Side-chain substitutions in a minibinder against a DUF7716 domain

The binder covers a surface of loops, short strands and helices on a DUF7716 domain-containing protein from Pseudonocardiaceae. Methionine and leucine side chains lie along the strands, while the loops and helices supply many acidic groups.

Target sequence: MTGTDEARPWLTTWGEVLGALPSLRRSDMVCFGSGPSSPGDGCLVADSADLDEDEDVPPEAAERDWNTALLKEEIEDILGNLRQQIGDPSTELTLRAIAYFVDHDAFLTVG

Starting binder, 63 residues in three helices: NEIEALLERIAILIEHSPNFREFFERFLAELEESGASPEEIAEELREYGPVFRNRYRRIRRRQ

Co-folded model of the target and the binder:
Amino acid sequence: MTGTDEARPWLTTWGEVLGALPSLRRSDMVCFGSGPSSPGDGCLVADSADLDEDEDVPPEAAERDWNTALLKEEIEDILGNLRQQIGDPSTELTLRAIAYFVDHDAFLTVG
Amino acid sequence: NEIEALLERIAILIEHSPNFREFFERFLAELEESGASPEEIAEELREYGPVFRNRYRRIRRRQ
């Protein structure tokens, strides 16, 4: 029942994913290698529900050594926290907050 | 079984990550608000297994 514009897995960039975030499925996860620093950095959107019990990321991500995944709602939490601190954060600051969360299991504090 | 293993990992995540605990409490509350039965919640959790395992590994590696 969830609508989507792209077939999964969707090979894309962080800039595209952040722009499409509201349209992602609840079970979508974004797979990547290292914490993003640029909107042009690559990532892969996969539906967690499509993976086998043994899989952490789909083969398309694994072959790229993209073994980190964030759920859509985890990304939304990071954005929500950042927006409580800064009303209109830049894309670059948003990507820093995402990378910080991956590295520290914590929200980036700004100010 | 697969759901029991997943619940065990979730319990460990809750213990070691206050941020995950808060996330998971909201995740469950949102499913309950949508009218999901206990059986539907269990099925939903199975679908999120890969991403929860991914987070589990990240947290365990920092230790």
């Amino acid at each position: 029942m969830t609508g989507t514009d792209e077939a999964r897995p969707w090979l894309t960039t962080w800039g595209e994913v952040l722009g499409a975030l509201p349209s992602l499925r609840r079970s979508d996860m974004v797979c990547f290698g290292s914490g993003p620093s640029s909107p042009g950095d690559g990532c892969l959107v996969a539906d967690s529900a499509d993976l086998d019990e043994d899989e952490d990321v789909p083969p398309e991500a694994a072959e790229r050594d993209w073994n980190t995944a964030l759920l859509k709602e985890e990304i939304e939490d990071i954005l929500g926290n950042l927006r409580q601190q800064i009303g209109d954060p830049s894309t670059e600051l948003t990507l820093r907050a995402i990378a910080y969360f991956v590295d520290h299991d914590a929200f980036l504090t700004v100010g | 079984n697969e759901i029991e293993a997943l619940l065990e990992r979730i319990a460990i995540l809750i213990e070691h990550s206050p941020n995950f605990r808060e996330f998971f409490e909201r995740f469950l509350a949102e499913l309950e608000e949508s009218g999901a039965s206990p059986e539907e919640i269990a099925e939903e959790l199975r679908e999120y297994g890969p991403v929860f395992r991914n987070r589990y590994r990240r947290i365990r590696r920092r230790q």

All structures and effects on binding are computed rather than measured, reflecting how a structure prediction rates the interface. Each mutant is compared with its parent, the best design so far, and substitutions always refer to the binder.

With N54V, predicted affinity falls sharply. The asparagine, on helix 3, hydrogen-bonds to the backbone of target N67 and A69. Valine's side chain cannot do so and instead meets target M29 in a shifted pose, suggesting that the polar contacts help position the helix.

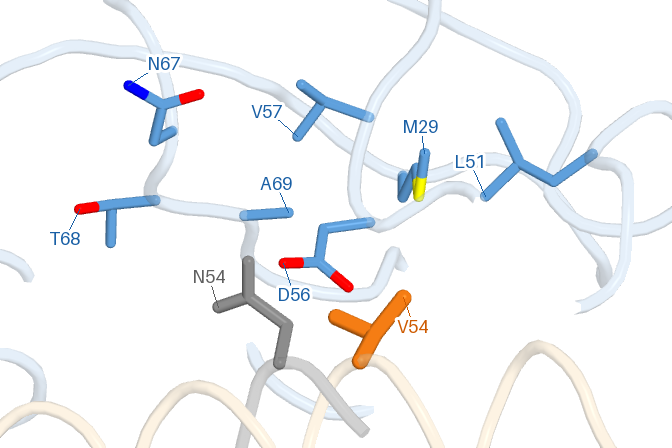
N54V near target M29, N67 and A69, with the old side chain gray, the new one orange and target residues blue. Only one of the repeated predictions is pictured each time, with dashes for its possible hydrogen bonds; the description keeps to bonds found in a majority of the models.

For F23L+P50A+V51F+N54S, predicted affinity is lower. Binder L23 exchanges target L71 for E74, and A50 adds contacts with target M29 and S48. Binder F51 reaches target E74 but leaves M29 and L70, while S54 keeps only the bond to target A69. No one substitution can be blamed.

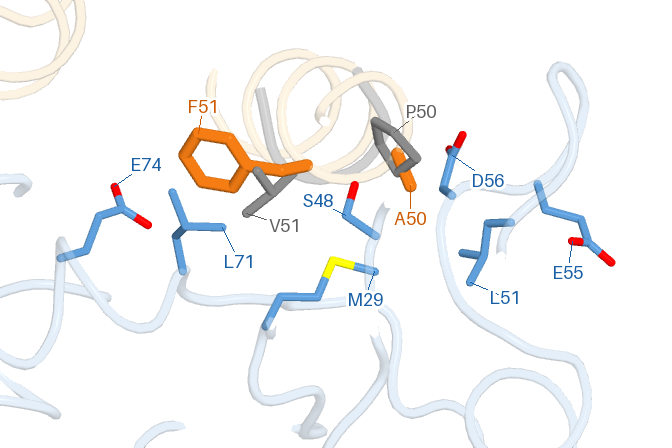
V51F and P50A beside target M29, S48, L71 and E74.

R53Y greatly decreases predicted affinity. The helix 3 arginine pairs with target D56 and bonds to the backbone of target E53 and E55, whereas the mutant has no reliable pose. A rigid, neutral ring probably suits this acidic loop less than a flexible cation does.

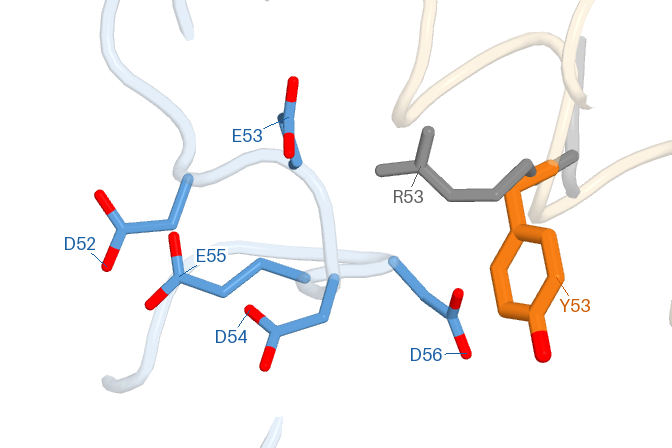
R53Y at the target loop from D52 to D56.

With N19Q+F23I+E30I+E44R, predicted affinity is far lower. The parent's N19 bonds to target D105, its F23 rests against target L71 and E73, and its E30 pairs with target R26, which binder E44 only grazes. Isoleucine cannot keep that salt bridge, but the mutant's placement is too uncertain to identify a cause.

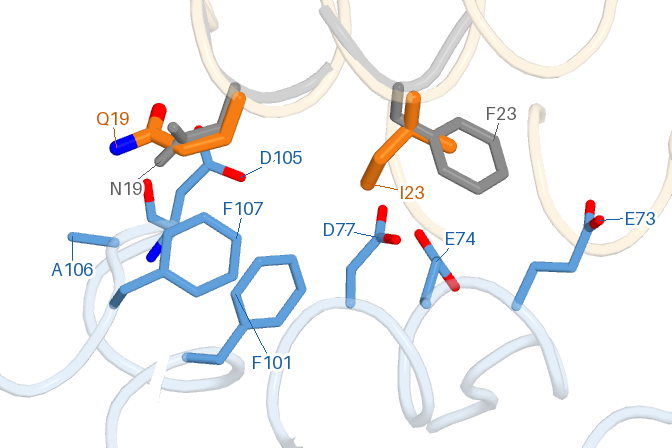
N19Q and F23I, laid onto the parent's pose, near target E73, F101 and D105.

F23R makes predicted affinity fall steeply. It removes the helix 2 ring that covers target L71, and no dependable pose emerges. Despite the acids nearby, this position appears to need nonpolar packing more than positive charge.

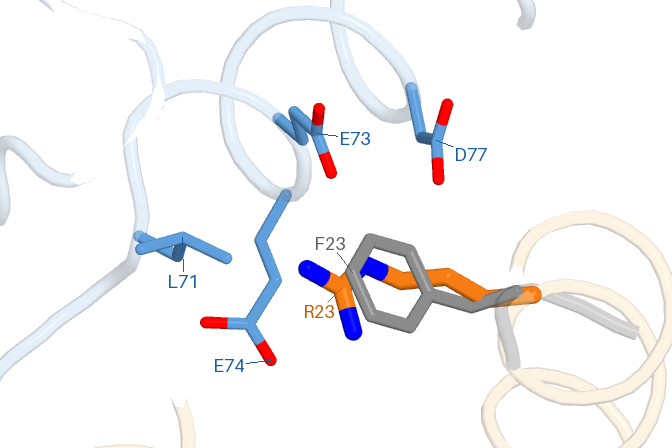
F23R among target L71, E73, E74 and D77.

For N19E+E47L, predicted affinity decreases greatly. Binder L47 preserves the backbone bond to target S48 and adds contact with S27. Binder E19 touches target F107 but replaces a hydrogen bond to D105 with a close approach of negative charges. Repulsion is a plausible cause, though it is not tested alone.

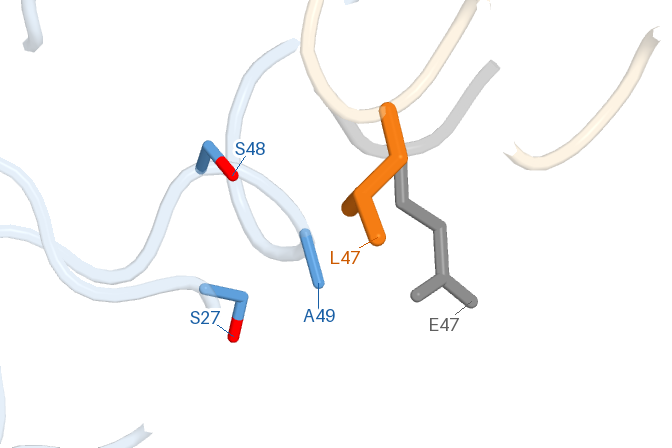
E47L beside target S27, S48 and A49.

F27L+N54H+R55K+R62N gives a much lower predicted affinity. Binder L27 and N62 make no lasting contact, H54 loses the bonds to the target backbone, and K55 pairs with target E73 and E74 instead of E74 and D105. The pose shifts, and binder S17 and N19 also release target D105, so several anchors seem to go together.

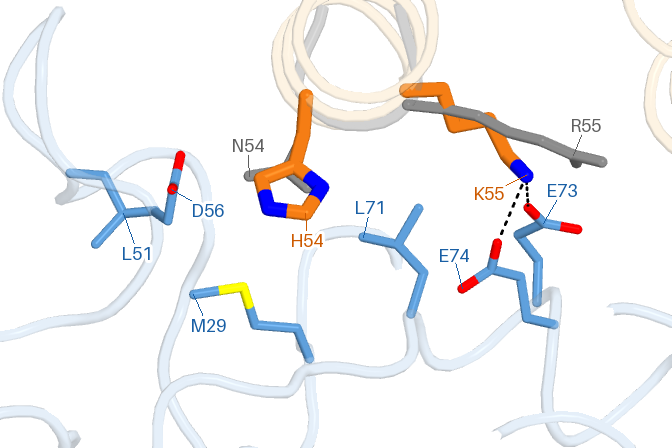
N54H and R55K near target M29, L71, E73 and E74, with the parent laid onto the new pose.

With E2Y+V51Y, predicted affinity rises. On helix 1, Y2 still touches target E53 but no longer sets a negative charge against it. On helix 3, Y51 gives up target M29 and L70, keeps L71, and hydrogen-bonds to target E74 and, through its backbone, S48. Relief of repulsion and the new bonds could each contribute. This mutant becomes the parent.

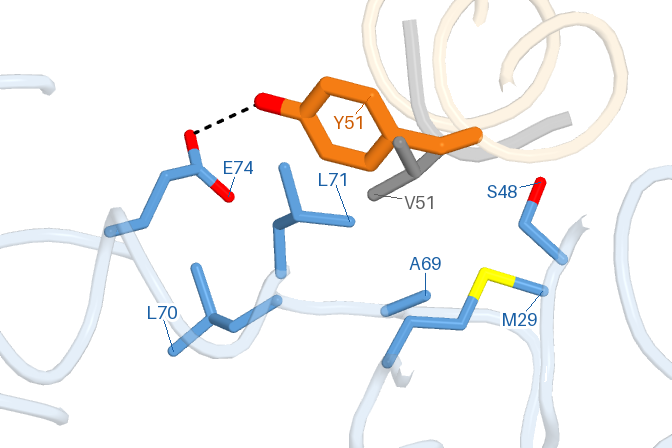
V51Y among target M29, S48, L71 and E74.

N19P increases predicted affinity. The bond to the backbone of target D105 disappears, but proline lies against both target F101 and F107, where asparagine touches only F101 of the pair. Its ring may suit these aromatic residues while also steadying the start of helix 2. The substitution is carried forward.

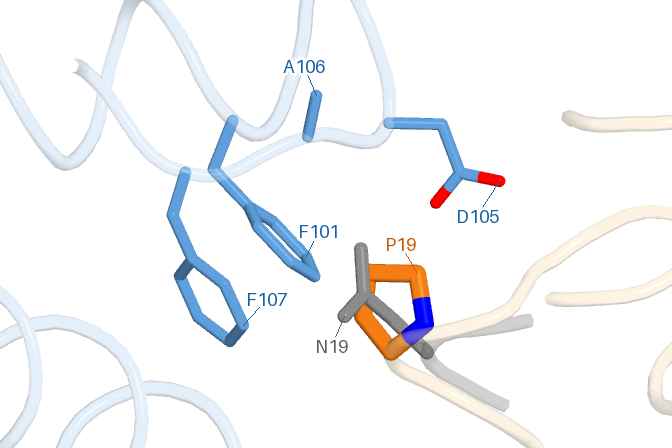
N19P beside target F101, D105 and F107.

For R9I+F23M+R46K+E47K, predicted affinity is higher. Flexible, nonpolar M23 keeps target L71 and E73 and adds E74. Binder K47 retains the contacts with target S48 and A49, K46 loses a salt bridge to target E53, and position 9 has no steady contact before or after. Methionine's fit or the removal of an acid near an acidic target may help, but neither is isolated. All four enter the parent.

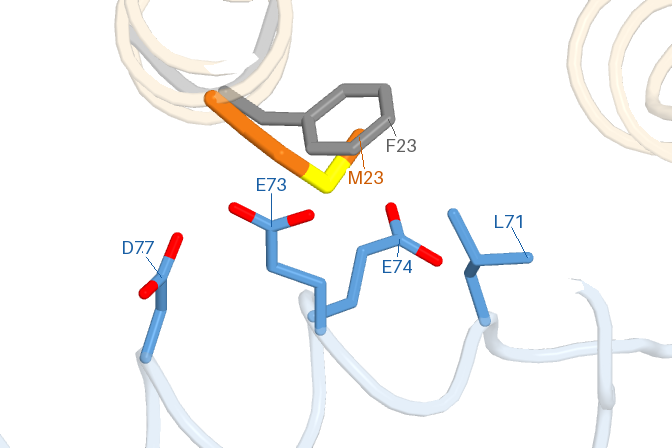
F23M against target L71, E73 and E74.

With N54A, predicted affinity falls. Alanine touches target T68 and bonds to it through its own backbone, but lacks the amide that reaches the backbone of target D56, N67 and A69. The exchange apparently does not repay the loss.

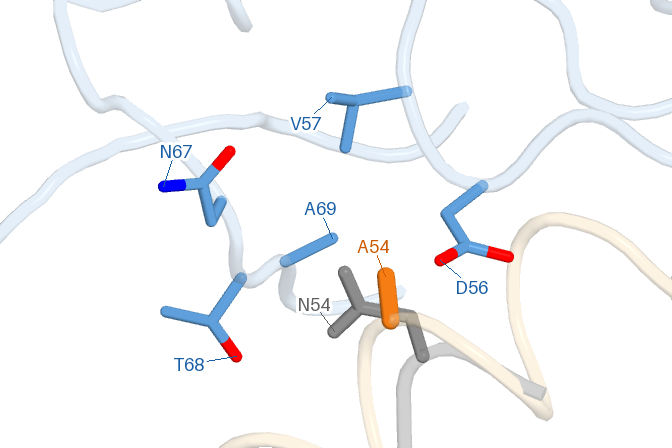
N54A near target D56, N67, T68 and A69.

K47E+P50T sharply decreases predicted affinity. In the parent these helix 3 residues meet target S48, A49 and L51; the mutant cannot be placed with confidence. Earlier parents accommodate E47, which casts suspicion on threonine or on the combination.

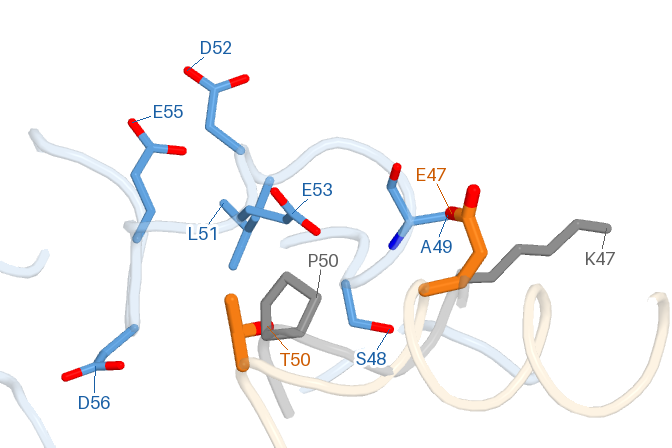
P50T and K47E beside target S48, A49 and L51.

For S17D+R26L+F27Y+R62A, predicted affinity is far lower. The parent's S17 bonds to target D105, its R26 pairs with target E73 and D77, its F27 touches target R26, and its R62 bonds to the backbone of target V102 and D103. The mutant has no trustworthy pose. Adding an acid while removing two arginines probably works against this negative surface.

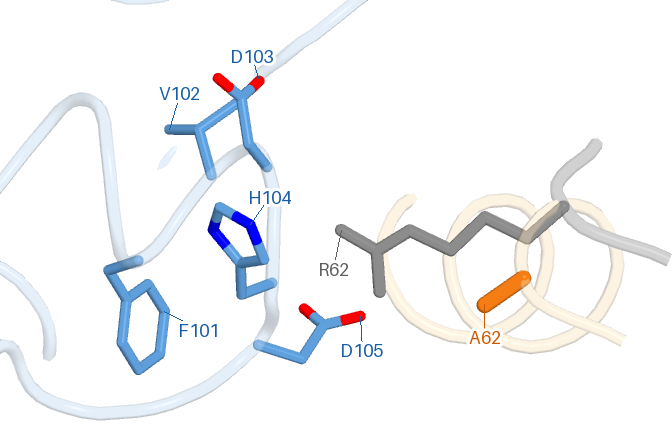
R62A near the target segment from F101 to D105.

With K47R+P50D, predicted affinity falls steeply. The parent's contacts with target S48, A49 and L51 give way to an uncertain pose. Arginine conserves the charge, so the likelier cause is aspartate, which replaces a nonpolar ring with an acid beside the target's acidic loop.

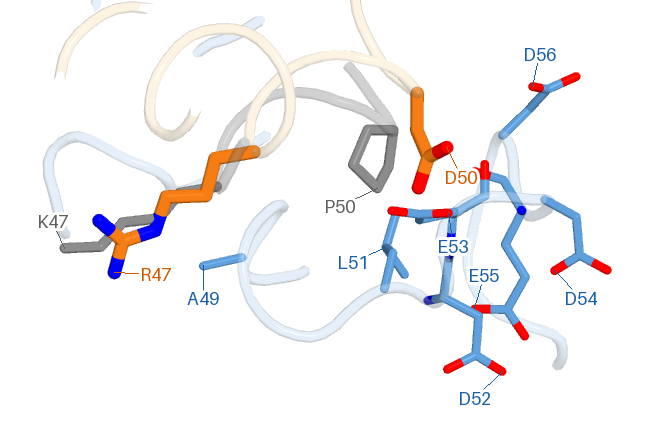
P50D and K47R near target A49, L51, E55 and D56.

Y2N+P19R+P50I+R62A decreases predicted affinity. Binder I50 spreads over a wider patch, including target M29, V57 and P58, and R19 still touches target F101 and F107. However, binder N2 and A62 lose steady contact, which may outweigh any benefit from the extra packing.

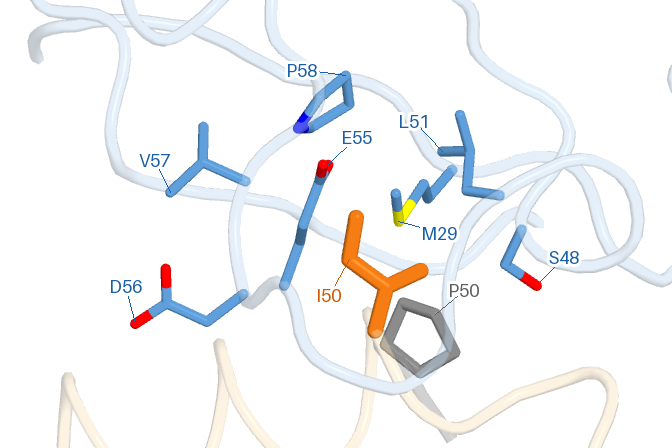
P50I among target M29, L51, V57 and P58.

With L28I+P50A+N54A+R57K, predicted affinity is essentially unchanged. Binder position 28 stays off the interface, A50 keeps target L51 and adds D56, and K57 preserves the salt bridge to target D56. Binder A54 only brushes its former partners. The contacts do not clearly explain why N54A is tolerated here but costly alone. The parent is retained.

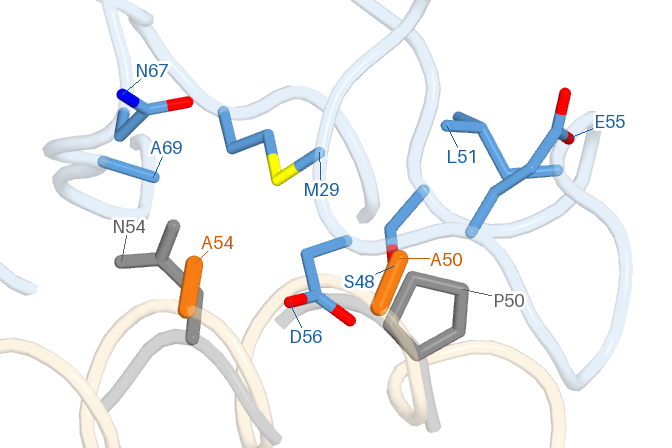
P50A and N54A near target L51, D56, N67 and A69.

The best design overall carries E2Y+R9I+N19P+F23M+R46K+E47K+V51Y. Its interface is confidently modelled, and its predicted affinity is far higher than that of the starting binder.

Final sequence: NYIEALLEIIAILIEHSPPFREMFERFLAELEESGASPEEIAEELKKYGPYFRNRYRRIRRRQ

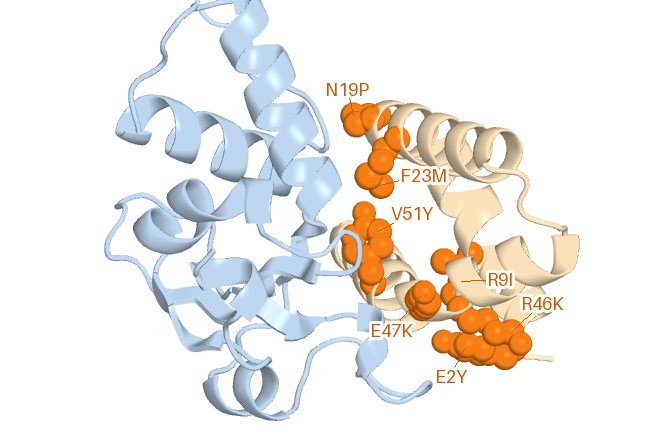
The final complex, with the target pale blue, the binder pale orange and side chains that differ from the start as orange spheres.

The predictions favor a binder that covers the target's nonpolar patches and meets its acids with cations or hydrogen-bond donors. Helix 3 carries most of the interface: proline at 50 against target L51, tyrosine at 51 spanning target L71 and E74, and asparagine at 54 bonding to the target backbone. Arginine is preferred to tyrosine at binder 53, while positive side chains at binder 26, 55 and 57 form salt bridges. On helix 2, the favored design has proline at 19 against the target's phenylalanines and nonpolar methionine at 23 over target L71. Support for binder Y2, M23 and Y51 comes only from combined substitutions.

The predictions argue against arginine at binder 23 and valine at 54. Less directly, they discourage acids at binder 17, 19 and 50, and stripping arginines from the interface.